# Refining a minibinder against a DUF5071 domain, one swap at a time

## The surface the binder covers

The target is a DUF5071 domain-containing protein from Chitinophaga; the sequence used here may be one domain of it. The binder, a 94-residue minibinder, covered a surface built from helices and the loops between them. That surface mixed acidic side chains with exposed aromatic rings, so both charge and greasy contact were available to a binder. Everything below, structures and outcomes alike, is a plausible prediction from a structural model and has not been tested by experiment.

Target sequence: MKRYLPKQKLDMEAVEYLQTCNFADIRQDVPALLEWLQDLNWMVGDGIGDYLRPHVNEIKEDILPILLSDDDQWKYGIVICLLYTTTVKLDEAYLPVLQRMAADPVGEEKDWELDEWAEKILRKQV

Starting binder sequence: GPEIEIDVDIIDEDTGEVVAKGKVVEEDGETYVEFTIDGKHYRLPLDGYVYRPDRPYISEYQQLYLRALVKKALRKASPEFNNLDVELTVTPLN

Folding the sequences together gives this model.
Amino acid sequence: MKRYLPKQKLDMEAVEYLQTCNFADIRQDVPALLEWLQDLNWMVGDGIGDYLRPHVNEIKEDILPILLSDDDQWKYGIVICLLYTTTVKLDEAYLPVLQRMAADPVGEEKDWELDEWAEKILRKQV
Amino acid sequence: GPEIEIDVDIIDEDTGEVVAKGKVVEEDGETYVEFTIDGKHYRLPLDGYVYRPDRPYISEYQQLYLRALVKKALRKASPEFNNLDVELTVTPLN
């Protein structure tokens, strides 16, 4: 198990170590890091979000499958911790799923207010 | 005991009027929202745990998450609550 991968939801030592890592060295483990955004009650999620936020376009191939899934709670974590909060202009690949969420929320997306959050993200891209 | 107090305003989304005030409470490892509307008491389980160690800290993201959980619990409890909004106030107790 890599030192920067949390062993459990309170493993703040791993999250602190992650902050010292070069992104290229940990890129292969981004899918494992994204799993910690499934439940924002988990303390490790904040630091993982902070680390990944500048890299949202570099990791779009890992993020887009989540946004296209039916795991609406995980989408909420991704949106709140990464896509809304990033200062990076989003890659065009994100626009279709965000436009769909804003206009036609499905499943529990409306319960998570993902339509409203997606609209806010889209407004920031103009 | 808990290190924070989490108060909830339950708001009619259409009028902006606060229709109930409640609290997020923890009992025996389970988290609930408690409030009274029209003289009826509600104690609704939240699906997530609000982590409260001895000096609890709830980040901005955890507060947004908790708000979303309370709204989901309201809609699950009654169709009459579908148009209710929620605002949290977190108060440190130490």
């Amino acid at each position: 198990m890599k030192r920067y991968l949390p062993k459990q939801k309170l493993d703040m030592e791993a999250v602190e170590y992650l902050q010292t890592c070069n992104f290229a060295d940990i890129r292969q483990d981004v899918p494992a890091l994204l799993e910690w955004l499934q439940d924002l009650n988990w303390m490790v999620g904040d630091g993982i979000g902070d680390y990944l936020r500048p890299h949202v376009n570099e990791i779009k191939e890992d993020i887009l499958p989540i946004l296209l899934s039916d795991d609406d709670q995980w989408k909420y974590g991704i949106v709140i911790c990464l896509l809304y909060t990033t200062t990076v202009k989003l890659d065009e690949a994100y626009l279709p799923v965000l436009q769909r969420m804003a206009a036609d929320p499905v499943g529990e997306e409306k319960d998570w207010e993902l339509d409203e959050w997606a609209e806010k993200i889209l407004r920031k891209q103009v | 005991g808990p290190e924070i107090e989490i108060d909830v305003d339950i708001i009619d989304e259409d009028t902006g009027e606060v229709v109930a005030k409640g609290k997020v409470v923890e009992e025996d490892g389970e988290t609930y929202v408690e409030f009274t509307i029209d003289g009826k008491h509600y104690r609704l389980p939240l699906d997530g745990y609000v982590y409260r160690p001895d000096r609890p800290y709830i980040s901005e993201y955890q507060q947004l998450y908790l708000r979303a959980l309370v709204k989901k619990a309201l809609r699950k409890a009654s169709p009459e609550f579908n148009n209710l909004d929620v605002e949290l106030t977190v108060t440190p107790l130490n």

Two parts of the binder did most of the work. The first was a loop running up to S59, which faced the target's N41 and D46. The second was helix 1, which carried Y61, Y65, A68 and L69 across I80, Y76 and W112, and held a row of basic residues (R67, K71, K72, R75) near the acidic D111 and E113. Each candidate below was compared with the template, meaning the best design so far, and replaced it only if it ranked higher.

## Around D46 and W112

The first candidate carried S59K, in the loop just before helix 1. It ranked far lower than the template, which stayed as it was. S59 had made a hydrogen bond to the target's D46, while the model could not place K59 reliably. Opposite charges alone evidently did not rescue the position; the loss of the serine's hydrogen bond is a likely reason.

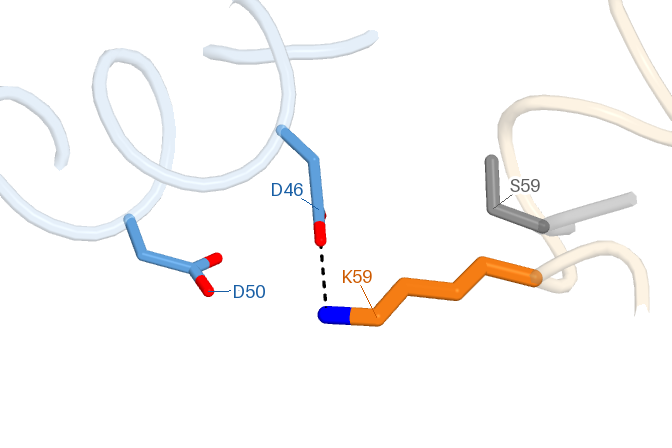
Close-up of S59K near the target's D46 and D50, with the old side chain in gray, the new one in orange and the target's residues in blue. These views use one predicted model apiece and draw its polar contacts as dashes; some don't hold up in repeat predictions, and the text doesn't count them.

Next came A68V, on the face of helix 1 that looks toward W112. This swap was predicted to stabilize the complex, and the candidate became the new template. A68 had touched only W112, whereas V68 reached Y76, W112 and E113 on the target. Valine's larger hydrophobic side chain probably suited this partly aromatic patch, even though the binder's K72 lost its salt bridge with E108.

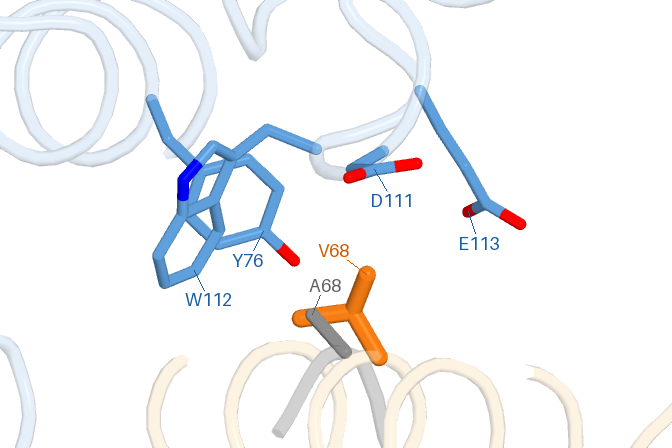
Close-up of A68V beside the target's Y76, D111, W112 and E113.

Y65F altered a residue in the middle of the helix 1 contact. The candidate ranked level with the template, so nothing was carried forward. Y65 had hydrogen-bonded to the target's D39 and Q73 while lying against L40, N41, Y76 and W112. F65 gave up those hydrogen bonds but kept the surrounding contacts, which suggests that the aromatic ring mattered more here than the hydroxyl.

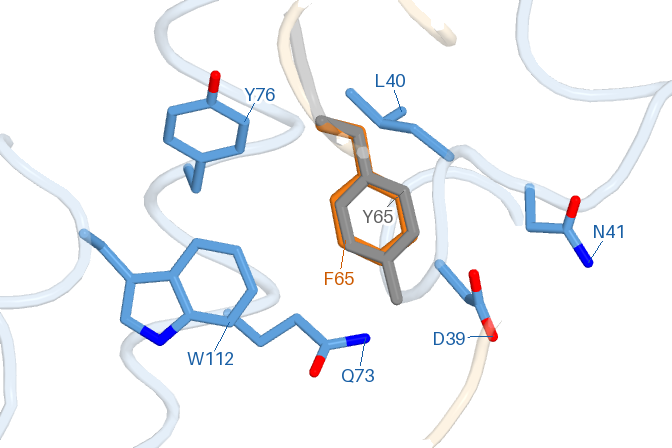
Close-up of Y65F among the target's D39, L40, N41, Q73, Y76 and W112.

With L69A, one helix position after V68, the modelled interaction became much weaker, and the template was kept. L69 had only grazed the target's W112, and A69 had no lasting contact at all. Nearby, Y65 lost its hydrogen bond to D39 and V68 its contact with E113. Losing hydrophobic bulk beside a tryptophan may explain the direction of the change, but such light contact does not account for its size.

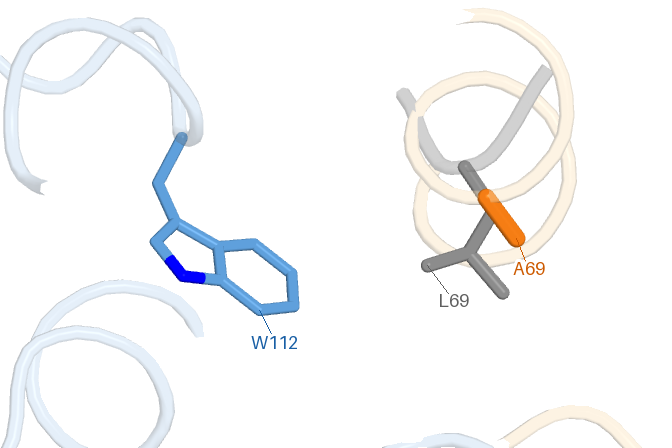
Close-up of L69A next to the target's W112.

R75E reversed the charge near the far end of helix 1. It was predicted to destabilize the complex, and the template did not change. R75 had paired with the acidic D111 through a salt bridge, and its side chain had also bonded to that residue's backbone. E75 held neither contact. An acidic side chain is a poor partner for another acid, which probably explains the result.

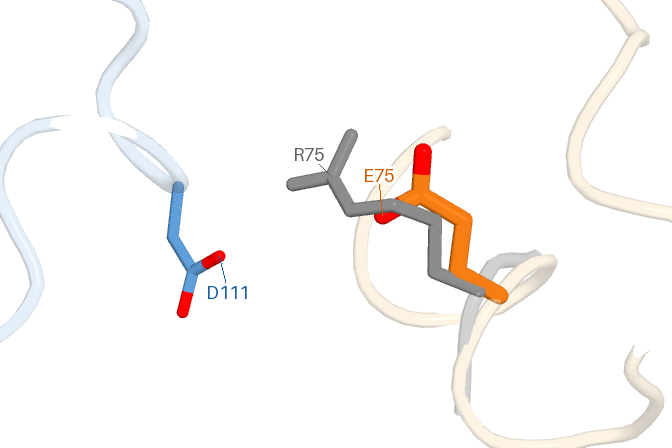
Close-up of R75E at the target's D111.

## The loop and the start of helix 1

R52M replaced a basic loop residue with a greasy one. The candidate neither gained nor lost ground, and the template stood. Neither R52 nor M52 had a steady contact with the target. Small changes appeared elsewhere, including a hydrogen bond from the backbone of the binder's Y49 to N41, but they did not add up to a different rank.

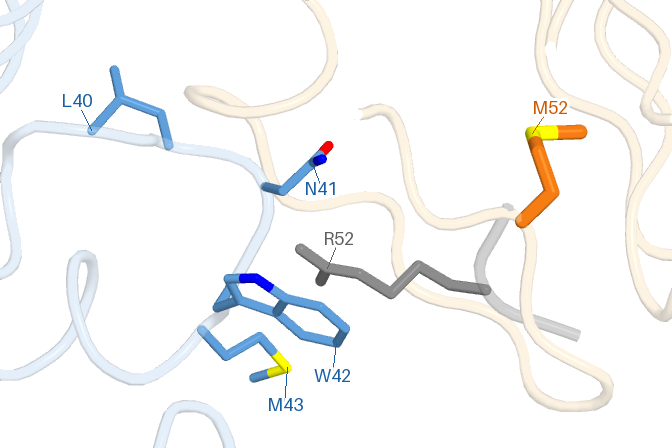
Close-up of R52M near the target's L40, N41, W42 and M43.

Y61N exchanged an aromatic residue for a small polar one at the start of helix 1. The candidate ranked higher and became the template, now carrying A68V + Y61N. Y61 had bonded to the target's R53 and rested on I80 and C81. N61 instead hydrogen-bonded to D46 and still touched I80, while the binder's L69 regained contact with W112. A compact polar side chain near an acidic residue is a reasonable explanation for the gain.

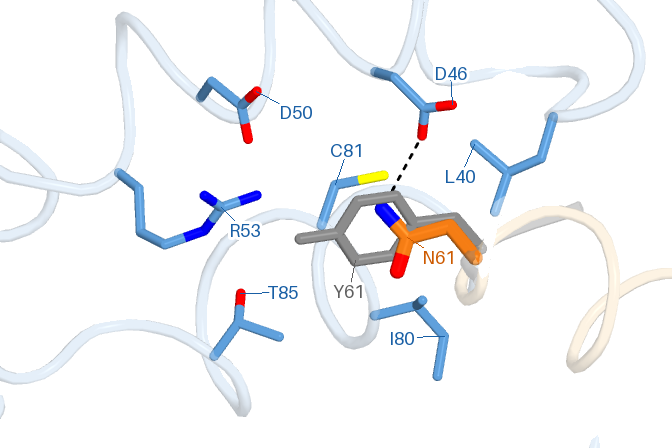
Close-up of Y61N with the target's L40, D46, D50, R53, I80, C81 and T85.

S59E returned to the serine, this time with an acid. It was predicted to destabilize the complex strongly, and the swap was dropped. In place of the hydrogen bond from S59 to D46, E59 sat against that same aspartate with a matching negative charge. Repulsion between the two acids probably contributed.

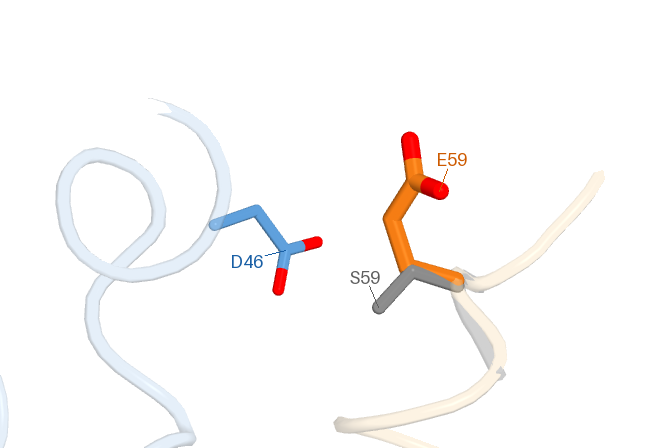
Close-up of S59E facing the target's D46.

R52Y tested an aromatic side chain in the loop. The modelled interaction was about as strong as before, and the template was retained. R52 had lain near the target's K9, which carries the same charge, and Y52 made no steady contact. Removing that like-charged neighbor brought no visible benefit, nor did two new backbone hydrogen bonds to N41 from the binder's Y49 and Y51.

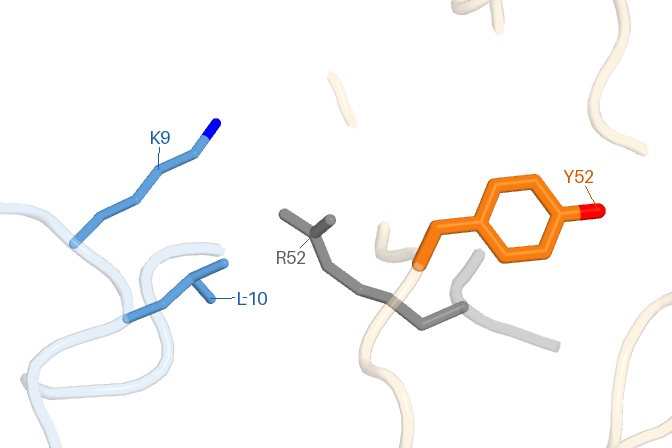
Close-up of R52Y near the target's K9 and L10.

## The helix 1 face near E113

R67Q removed a positive charge from helix 1. This candidate ranked higher, and the template now carried A68V + Y61N + R67Q. The result is surprising at first sight, because R67 had formed a salt bridge with the target's E113 and Q67 touched nothing steadily. Other contacts shifted: the binder's V50 settled against N41 and W42, and R52 against W42, while Y65 lost its hydrogen bond to D39 and its contact with N41, and R55 moved off M43. The contacts do not settle why the balance was favorable.

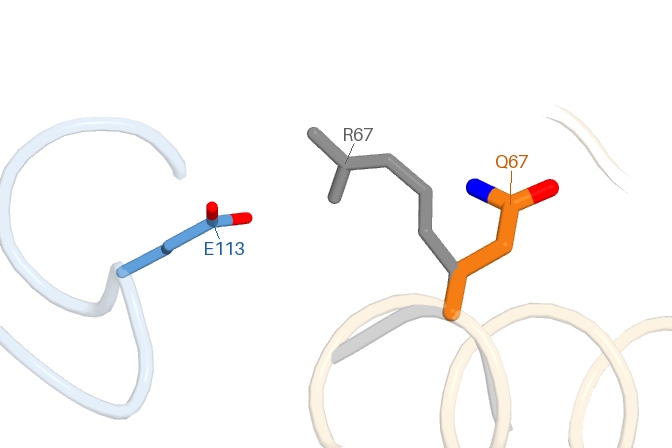
Close-up of R67Q near the target's E113.

Y65F was then repeated in this new setting. Again the candidate ranked about equal to the template, which remained in place. Y65 no longer had a side-chain hydrogen bond to lose; it lay against the target's L40, Y76 and W112, and F65 kept all three while adding N41. The match with the earlier attempt supports the idea that the ring is the useful part.

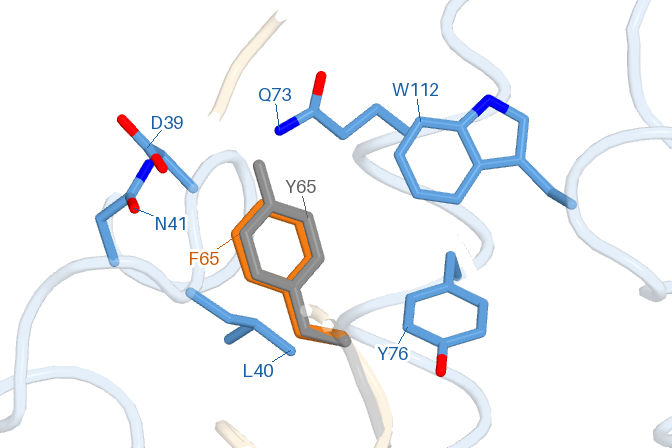
Close-up of Y65F, in the later template, with the target's D39, L40, N41, Q73, Y76 and W112.

K71F put an aromatic ring where helix 1 meets E113. The modelled interaction became far weaker, and K71 was kept. K71 had formed a salt bridge with the target's E113. F71 still lay against E113 and also touched D111, but it could not pair with either charge. The binder's D85 was now left close to E113 as well, acid against acid. Loss of the positive charge is the likeliest reason.

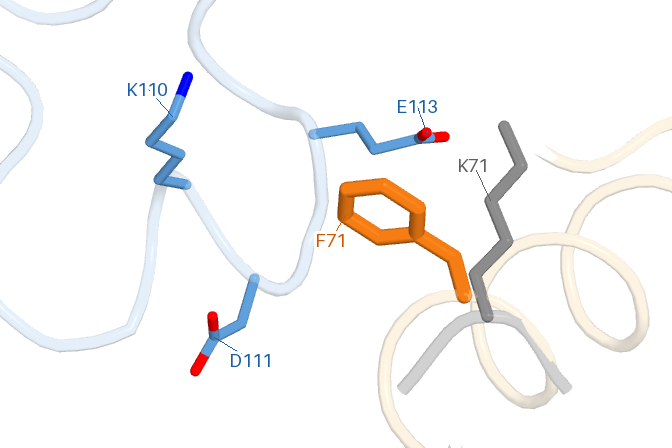
Close-up of K71F beside the target's K110, D111 and E113.

## The loop beside D46 and W42

S59H placed a ring at the serine position. The candidate ranked lower, and the template stayed. S59 had touched the target's M43 and bonded to D46, whereas H59 rested on D46 without the hydrogen bond. Y65 regained its bond to D39, but V50 and R52 both came away from W42. The bulkier side chain may have disturbed a closely fitted stretch of loop.

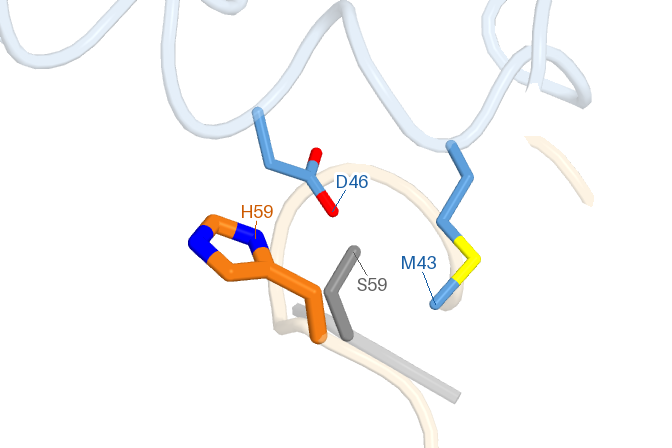
Close-up of S59H near the target's M43 and D46.

D47E lengthened an acidic loop residue without changing its charge. The prediction showed no real difference, so D47 was kept. Neither version had a steady contact with the target. Elsewhere, R55 lost a hydrogen bond to the backbone of N41 and S59 lost its contact with M43, with no clear effect on the ranking.

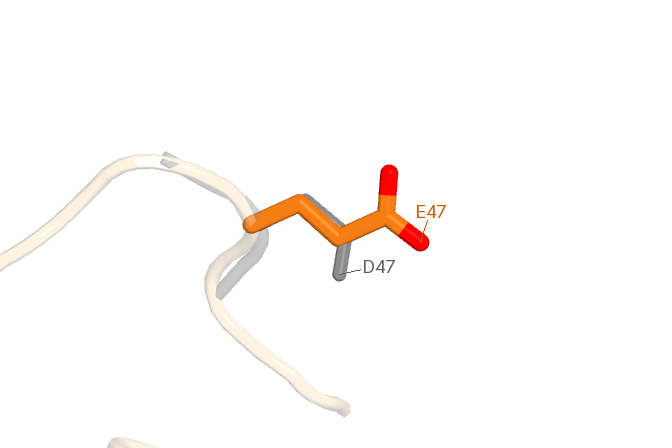
Close-up of D47E, where no target residue lies close enough to be drawn.

R52M was also tried again, now in the R67Q setting. This time it was predicted to destabilize the complex, and the template was unchanged. R52 had gained a contact with the target's W42 since the first attempt, and M52 had none. V50 also lost its backbone hydrogen bond to N41 and its packing there. The same swap can therefore cost more once the residue it replaces has a job, though the contacts lost around it may share the blame.

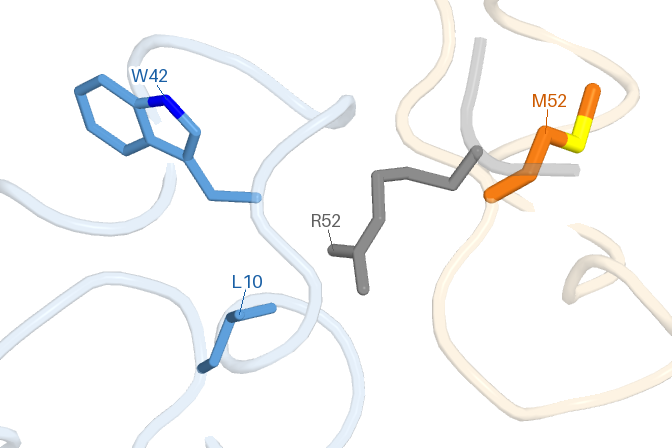
Close-up of R52M, in the later template, near the target's L10 and W42.

S59Q offered a longer, uncharged polar side chain. The candidate ranked far lower, and S59 stayed. Q59 touched D46 but lost both the hydrogen bond to it and the contact with M43. V50 and R52 again left W42. Since glutamine is polar and neutral, charge cannot be the whole problem at this position; greater size is a plausible shared factor.

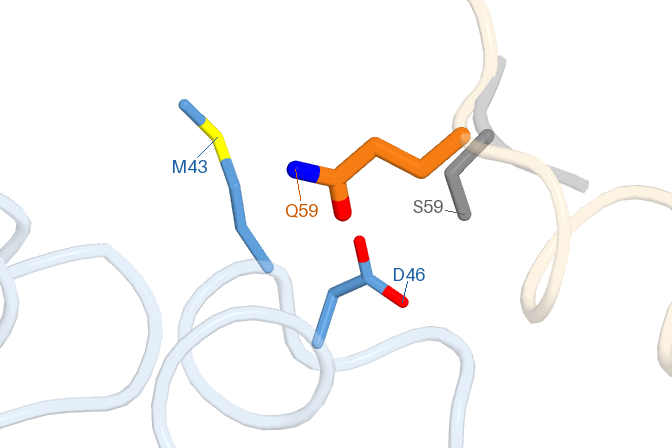
Close-up of S59Q near the target's M43 and D46.

The best design overall was therefore the one carrying A68V + Y61N + R67Q, predicted to be far better than the starting binder, with a confidently modelled interface.

Final binder sequence: GPEIEIDVDIIDEDTGEVVAKGKVVEEDGETYVEFTIDGKHYRLPLDGYVYRPDRPYISENQQLYLQVLVKKALRKASPEFNNLDVELTVTPLN

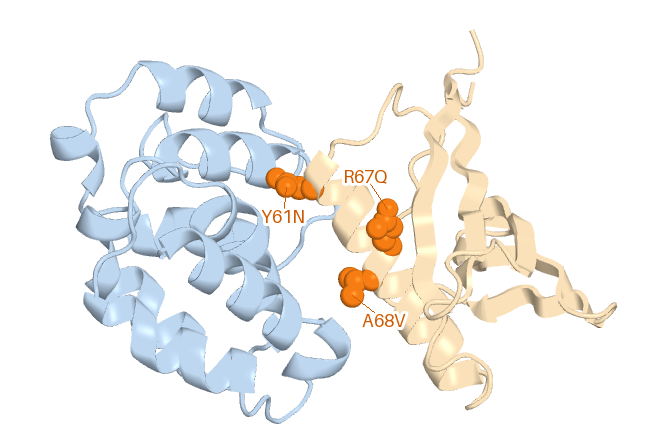
The whole final complex, with the target in pale blue, the binder in pale orange and the side chains that differ from the start as orange spheres.

## What this target wants from a binder

Near D46, the predictions favor small polar side chains. Serine at 59 outranked lysine, glutamate, histidine and glutamine, none of which kept its hydrogen bond, and asparagine at 61 outranked tyrosine. Longer side chains at 59 are best avoided, whatever their charge.

Around Y76 and W112, the predictions favor hydrophobic contact. Valine at 68 did better than alanine, and leucine at 69 should not be cut back to alanine. Position 65 accepted tyrosine or phenylalanine equally; no side chain without an aromatic ring was tried there, so the need for one remains an inference.

Along the acidic edge, positive charge paid off at particular places. Arginine at 75 suited D111 better than glutamate, and lysine at 71 suited E113 better than phenylalanine. Position 67 is the caution: glutamine ranked above arginine despite the lost salt bridge, so adding basic residues everywhere is not the lesson.

In the loop, the backbone and side-chain contacts with N41 and W42 are worth preserving. Arginine at 52 could be replaced without penalty at first, but in the later template methionine there ranked lower. Position 47 made no steady contact, and exchanging one acid for another changed little. A position that seems free in one template is worth checking again after the design around it has changed.